Design review of a nanobody against an antibiotic biosynthesis monooxygenase

The target, an antibiotic biosynthesis monooxygenase from Spirosomataceae (possibly one domain of it): MITLIATITAKKDAVEAVKAALLNLVKHTIEEPGNIQYVLHQEIENPNIFRFYEQFKDQAAFEYHGQQPYIKAMASNAHLMEKPTVLTFLDLV

The starting nanobody, numbered sequentially rather than by an antibody scheme: QVQLQESGGGLVQAGGSLRLSCAASGGRFFLTLMGWFRQAPGKEREFVAASEWYFGQTYYADSVRGRFTISRDNAKNTVYLEMNSLKPEDTAVYYCAAQRSPKDNFGEEKAWDFWGQGTQVTVSS

Computed backbone of the complex, before any changes:
Amino acid sequence: MITLIATITAKKDAVEAVKAALLNLVKHTIEEPGNIQYVLHQEIENPNIFRFYEQFKDQAAFEYHGQQPYIKAMASNAHLMEKPTVLTFLDLV
Amino acid sequence: QVQLQESGGGLVQAGGSLRLSCAASGGRFFLTLMGWFRQAPGKEREFVAASEWYFGQTYYADSVRGRFTISRDNAKNTVYLEMNSLKPEDTAVYYCAAQRSPKDNFGEEKAWDFWGQGTQVTVSS
Repeated sequence: MITLIATITAKKDAVEAVKAALLNLVKHTIEEPGNIQYVLHQEIENPNIFRFYEQFKDQAAFEYHGQQPYIKAMASNAHLMEKPTVLTFLDLV
Repeated sequence: QVQLQESGGGLVQAGGSLRLSCAASGGRFFLTLMGWFRQAPGKEREFVAASEWYFGQTYYADSVRGRFTISRDNAKNTVYLEMNSLKPEDTAVYYCAAQRSPKDNFGEEKAWDFWGQGTQVTVSS
């Protein structure tokens, strides 16, 4: 099982555009056979910061997710982002 | 430990093209940013290009925008730099670099956790 937090930092003038794009990823990702969790959060004090809690069945499911058209389409949103997306992989304790 | 190995450097005439590759091995796979720096003789190492893992977003130094293209094959843990319309001022040692965790300014050398040994690119006039 692959578990991670993805942190997305939008430019302060692009918060609503980024939120809409990320909600579209939720819509598609939850339909993936190998997705277990894909939950989007927005920071209360820093609303330009979004965090995904993501779980996939295995490495192959996570790689499949990364190859989807809706993920690849996010490349066109680079101008809306303040920083590169950070992936933090987690183990259950 | 993460190890980065560059390849594809060489000698080329001005206006020519080269393709650099950098393969990452070792460690756990969570390199969020991979990219290229270059260093000409007597100059500081400078940022060239980067590609982030998740959304495949790309970043370029102004001096190479439109001429160089960075791409990434996540299945192979490999980043590529397609260099077109090469100029003598592109002559440098090109270093692959990787970032495990993002830093505030990835244009700076200090923001990068792992480095390759470099590959020489020489552009003759």

The site combines target helices bearing Leu22, Phe62, His65 and Met74, strands bearing Tyr38, Glu54, Leu87 and Phe89, and a loop around Pro84. All structures and binding effects here come from computation, not measurement. Each variant is built on, and compared with, the working design, the best one so far.

Changing phenylalanine 106 to tyrosine in CDR3 leaves predicted affinity about level. Either ring rests against the target's Pro84, and the added hydroxyl finds no partner.

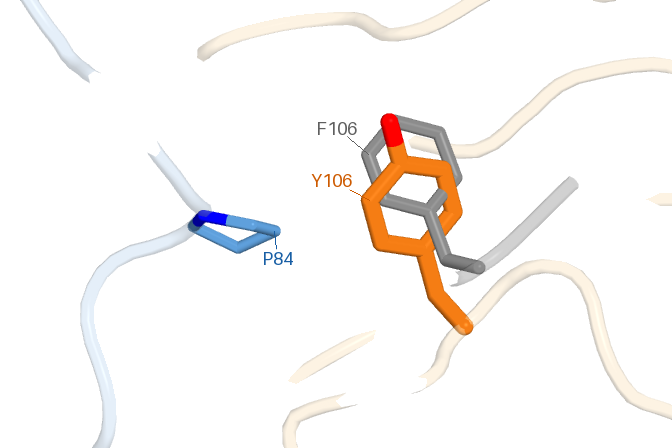
Phenylalanine 106 to tyrosine beside target Pro84, with the old side chain gray, the new one orange and target residues blue. In every panel, a dashed line is a polar contact in that particular model; the text goes by what most predictions agree on, which may be fewer bonds.

Glutamine 57 to serine, in CDR2, also makes little difference to the prediction. Glutamine hydrogen-bonds to the backbone of target Met74 and lies against Ala75 and Ala78, while serine only grazes Ala78. Those glutamine contacts apparently add little, and the working design stands.

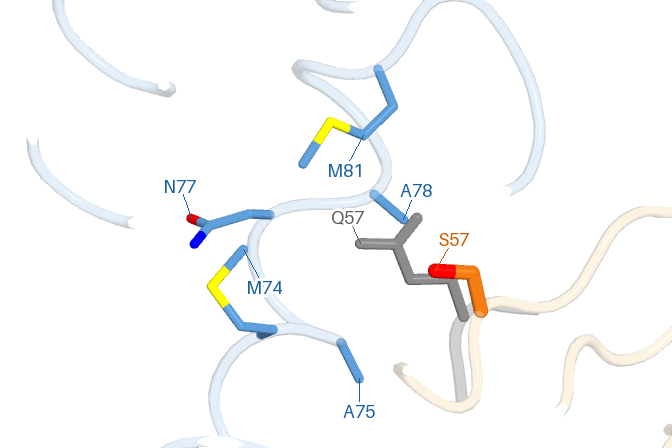
Glutamine 57 to serine near target Met74, Ala75 and Ala78.

Tyrosine 54 to phenylalanine, in CDR2, comes out behind in the prediction. The tyrosine hydrogen-bonds to the target's Tyr38, Glu54 and His65, with its ring against Phe62, His65, Thr85 and Leu87. The variant cannot be placed reliably, so its contacts are unknown. Since only the hydroxyl is removed, that group probably helps anchor the loop.

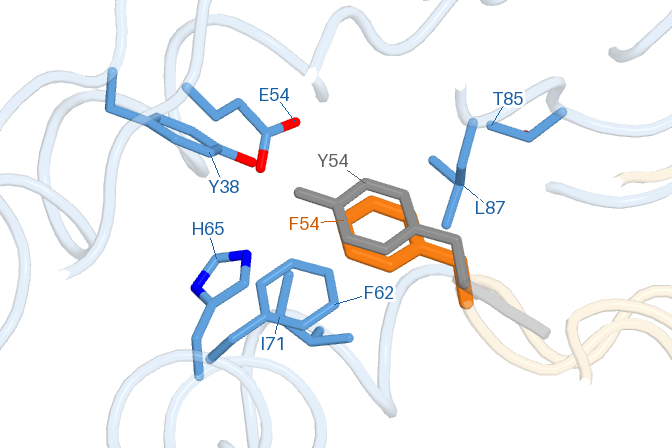
Tyrosine 54 to phenylalanine among target Tyr38, Glu54 and His65.

With threonine 32 to glutamine in CDR1, predicted affinity rises sharply. Threonine simply touches target Leu87; the longer glutamine keeps that contact and hydrogen-bonds to the Leu87 backbone. Satisfying an exposed backbone group on a strand plausibly fixes the nanobody's position, and the binder's Tyr54, Phe55 and Pro102 also gain contacts. This becomes the working design.

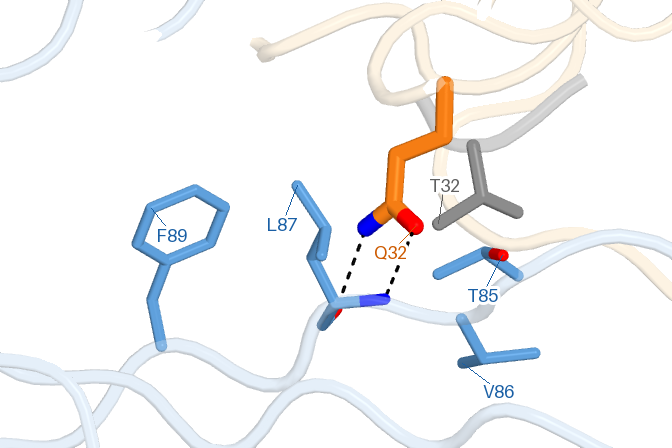
Threonine 32 to glutamine beside target Val86, Leu87 and Phe89.

The calculation is indifferent to serine 101 to alanine in CDR3, which is not kept. Serine only brushes target Val86 and alanine makes no lasting contact, so little seems to be at stake.

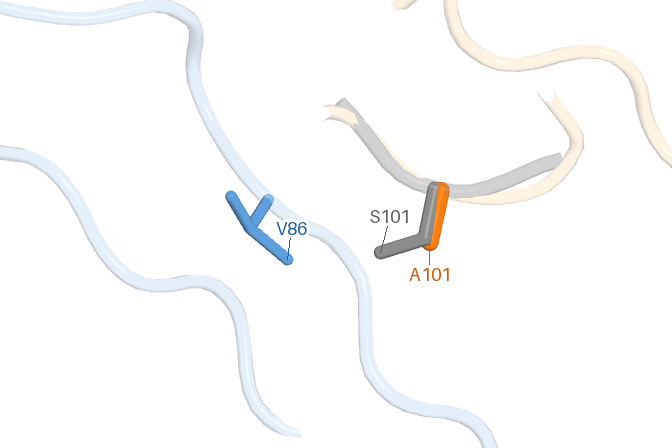
Serine 101 to alanine near target Val86.

Glutamate 52 to leucine in CDR2, together with phenylalanine 106 to isoleucine, is strongly disfavored by the calculation. Leucine settles against target Thr85, which glutamate only skimmed, but the binder's Tyr54 loses its contact there. Isoleucine scarcely reaches target Pro84, where the ring used to rest. Either mutation could be responsible.

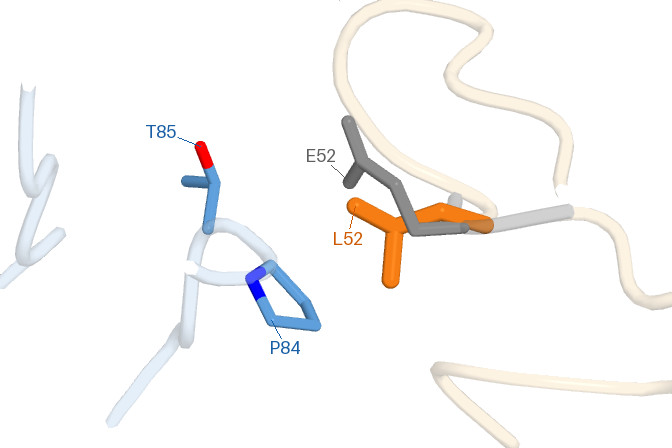
Glutamate 52 to leucine beside target Pro84 and Thr85.

Tryptophan 53 to methionine, in CDR2, falls far behind in the prediction. The indole lies against target Phe62 and Leu87, whereas methionine holds no stable contact. The binder's Tyr54 also loses its hydrogen bond to target Tyr38, and its Asp104 loses a salt bridge to target Lys83. A broad, rigid ring seems to brace the interface in a way a flexible chain cannot.

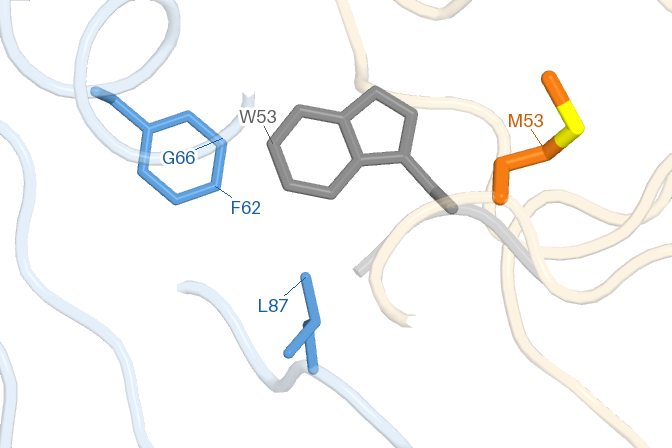
Tryptophan 53 to methionine near target Phe62 and Leu87.

Pairing phenylalanine 30 to asparagine with glutamine 32 to histidine, both in CDR1, is computed to be very unfavorable. Asn30 stays against target Phe62 and Phe89 and hydrogen-bonds to target Gln59, but leaves Leu87. His32 shifts toward target Pro84 and Val86, bonding to the backbone of Thr85 instead of Leu87. The new hydrogen bonds apparently do not make up for both positions letting go of Leu87.

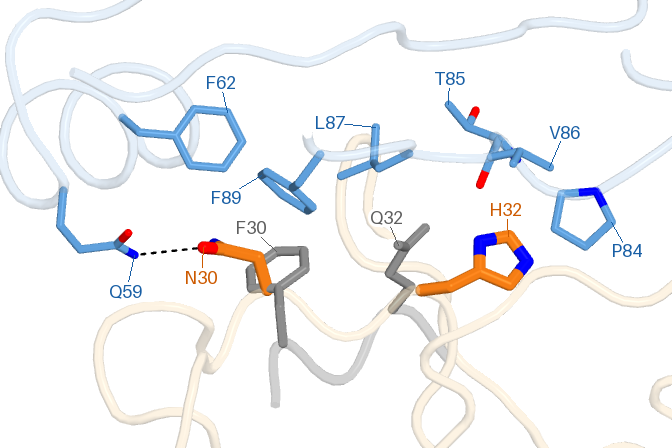
Glutamine 32 to histidine and phenylalanine 30 to asparagine, with target Gln59, Thr85, Leu87 and Phe89.

Predicted affinity falls with tyrosine 54 to methionine plus tyrosine 59 to arginine, both in CDR2. Methionine keeps nonpolar contact with target Ile71 and Leu87 but makes none of tyrosine's hydrogen bonds. Arginine trades a ring resting on target Pro84 for glancing contacts along that loop. The result fits a need for the hydroxyl at 54, though the arginine may contribute.

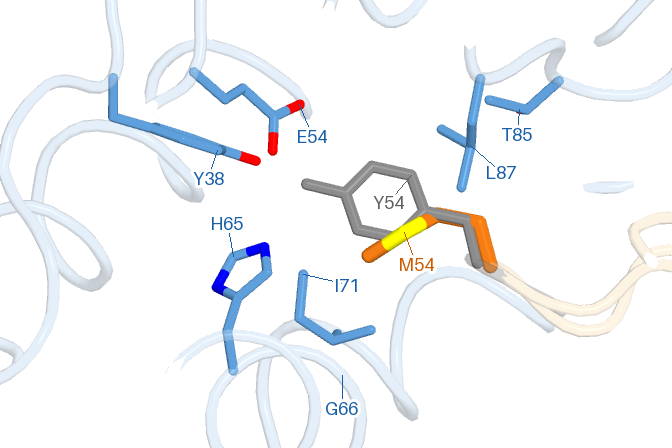
Tyrosine 54 to methionine among target Tyr38, Glu54, His65, Ile71 and Leu87.

Phenylalanine 106 to tryptophan comes out ahead in the prediction. The partner is still target Pro84, and the binder's Glu52 gains a hydrogen bond to target Thr85, while its Tyr54 loses touch with Ile71. Proline stacks well against aromatic faces, and the larger indole may cover it better than phenylalanine or tyrosine does. Trp106 joins the working design.

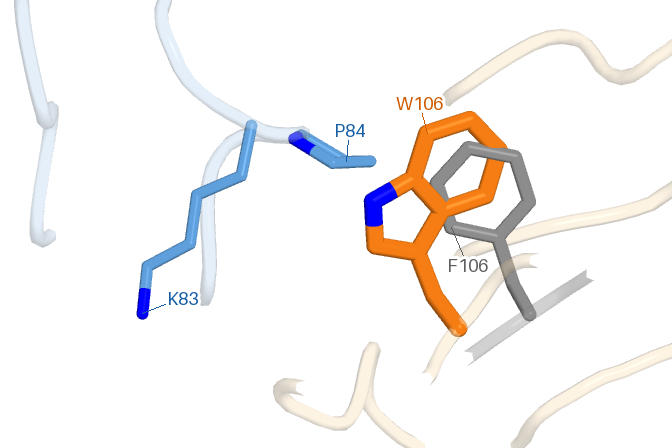
Phenylalanine 106 to tryptophan beside target Lys83 and Pro84.

The calculation disfavors proline 102 to threonine in CDR3. Both residues touch target Pro84 and Val86, so the local contacts do not explain the drop. The binder's Trp53 slips off target Leu87 and its Phe55 off Thr85, suggesting that proline's rigidity helps set the overall fit.

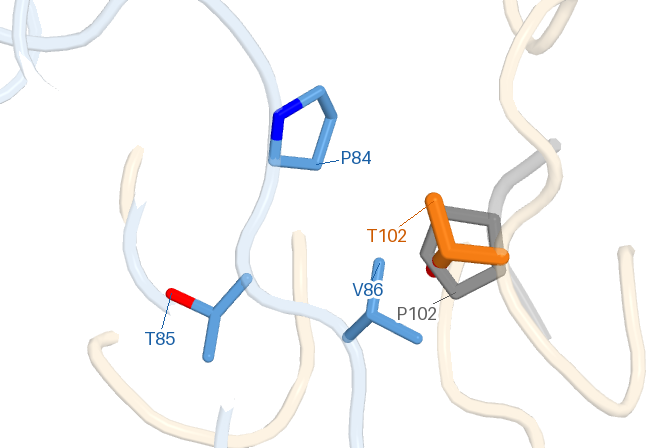
Proline 102 to threonine beside target Pro84, Thr85 and Val86.

For tyrosine 54 to glutamate with tryptophan 106 to isoleucine, predicted affinity falls steeply. The new glutamate loses tyrosine's hydrogen bonds and brings a negative charge close to the target's own Glu54, which should repel it. Isoleucine again hardly meets target Pro84. Both are plausible costs, and their shares cannot be separated.

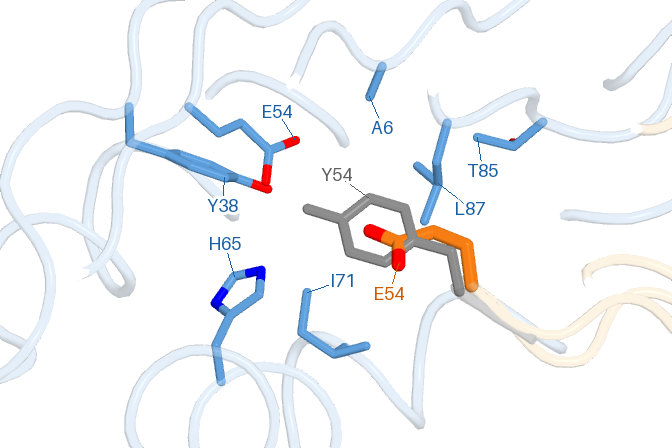
Tyrosine 54 to glutamate near target Tyr38, Glu54 and His65.

Glutamine 32 to phenylalanine, combined with serine 101 to leucine, lands far behind in the prediction. Phenylalanine's side chain cannot hydrogen-bond to the target's Leu87 backbone and finds no stable contact. Leucine, like serine, merely brushes target Val86 and Leu87. The binder's Glu52 and Tyr54 also lose hydrogen bonds, to target Thr85 and His65 respectively. Losing the glutamine is the likelier cause, though it is not isolated here.

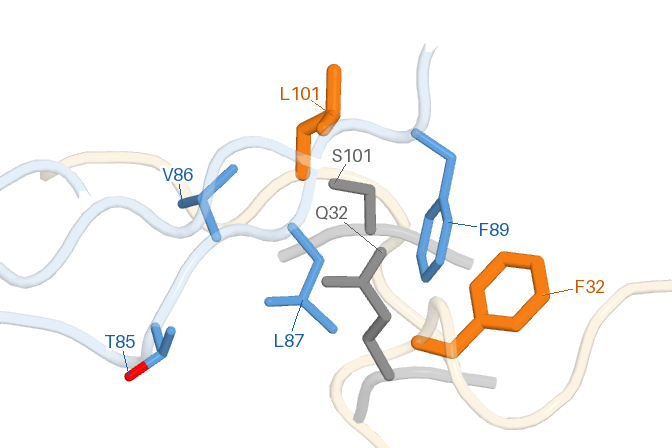
Glutamine 32 to phenylalanine and serine 101 to leucine along target Thr85, Val86, Leu87 and Phe89.

Phenylalanine 30 to isoleucine with glutamine 57 to leucine is computed to be favorable. Ile30 keeps target Phe89 but gives up Leu87. Leu57 drops the hydrogen bond to the target's Met74 backbone, stays against Ala75 and Ala78, and reaches Met81, a nonpolar patch that should suit it. The binder's Tyr59 also gains a hydrogen bond to the backbone of target Lys83. Neither mutation can be credited alone, and both enter the working design.

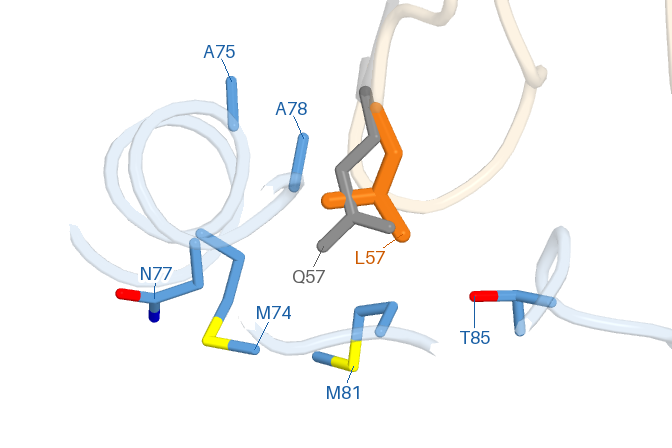
Glutamine 57 to leucine beside target Ala75, Ala78 and Met81.

Arginine 28 to serine in CDR1 with threonine 58 to glycine in CDR2 leaves the prediction essentially unchanged. Position 28 stays clear of the target and position 58 only skims target Ala78, before and after. The pair is not adopted.

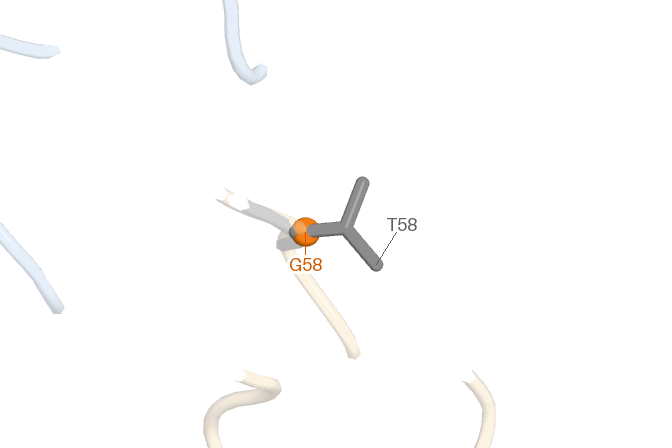
Threonine 58 to glycine, with no target residue close enough to be drawn.

Glycine 107 to leucine in CDR3 is computed to be neutral and is also set aside. Neither residue engages the target, so the added bulk has nothing to bury itself against.

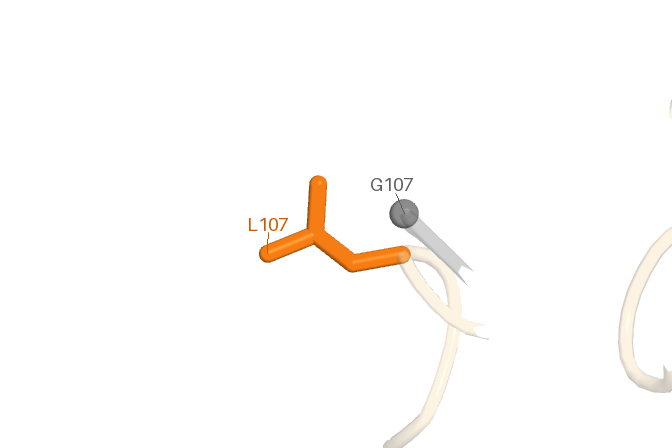
Glycine 107 to leucine, with no target residue near enough to show.

Glutamate 52 to aspartate together with leucine 57 to serine is disfavored by the calculation. Glutamate hydrogen-bonds to both the backbone and side chain of target Thr85, which the shorter aspartate hardly reaches. Serine keeps target Ala78 but loses Ala75 and Met81, and the binder's Phe55 and Tyr59 lose their hydrogen bonds to the target backbone. Both shortenings may matter, although serine was tolerated earlier in place of glutamine.

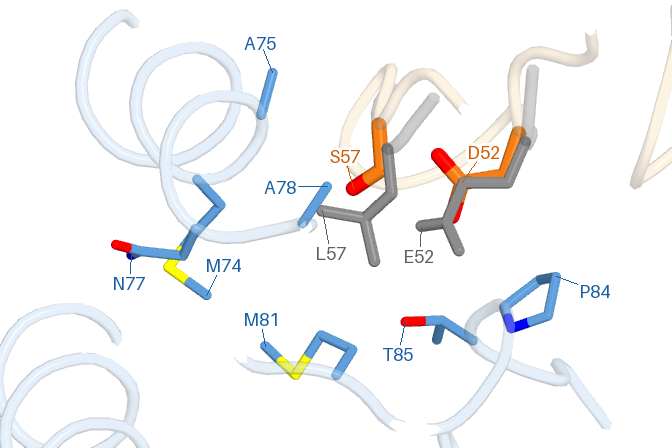
Leucine 57 to serine and glutamate 52 to aspartate, with target Ala75, Ala78, Met81 and Thr85.

Tryptophan 53 to tyrosine with glutamate 109 to proline in CDR3 comes out about even in the prediction and is not carried forward. Tyrosine keeps the contacts with target Phe62 and Leu87, and position 109 is off the interface either way. Set beside the methionine result, this suggests that position 53 needs an aromatic ring, though not necessarily an indole.

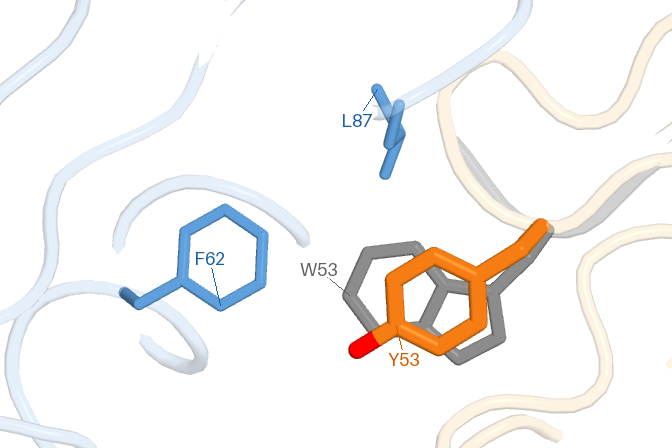
Tryptophan 53 to tyrosine against target Phe62 and Leu87.

The best design overall carries Ile30, Gln32, Leu57 and Trp106. It comes out far ahead of the start in the prediction, with a confidently modelled interface.

Its sequence is: QVQLQESGGGLVQAGGSLRLSCAASGGRFILQLMGWFRQAPGKEREFVAASEWYFGLTYYADSVRGRFTISRDNAKNTVYLEMNSLKPEDTAVYYCAAQRSPKDNWGEEKAWDFWGQGTQVTVSS

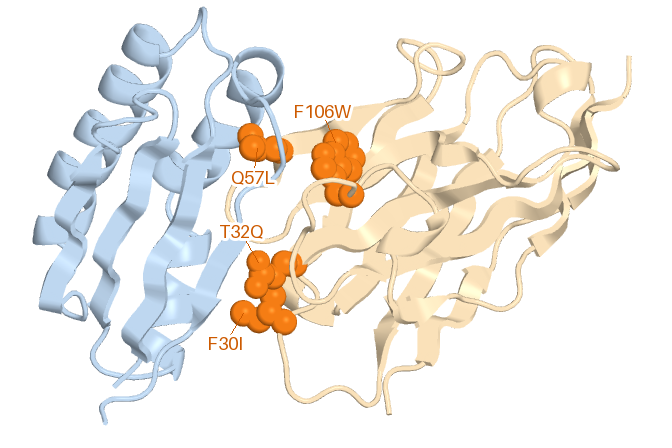
The final complex, with the target pale blue, the nanobody pale orange and side chains that differ from the start as orange spheres.

The predictions favor a binder that combines well-placed hydrogen bonds with aromatic packing. Position 54 wants tyrosine, bonding to the target's Tyr38, Glu54 and His65, and position 32 wants glutamine, reaching the target's Leu87 backbone. An aromatic ring at 53 covers target Phe62 and Leu87, while tryptophan at 106 and proline at 102 are preferred against target Pro84. Glu52 has the length to bond to target Thr85. Leu57, on the target's Ala75, Ala78 and Met81, and Ile30, on its Phe89, are favored as a pair. The binder's Phe55, among target Leu22, Leu25, Ile71 and Met74, and the salt bridge from its Asp104 to target Lys83 belong to the modelled interface but are never varied.

The calculations argue against removing the hydroxyl at 54 or the ring at 53. Combinations that put an acid beside the target's Glu54, a ring at 32, isoleucine at 106, or leucine or aspartate at 52 also fare poorly. The mutations tried at binder positions 28, 58, 101, 107 and 109, at or beyond the edge of the interface, offer no predicted gain.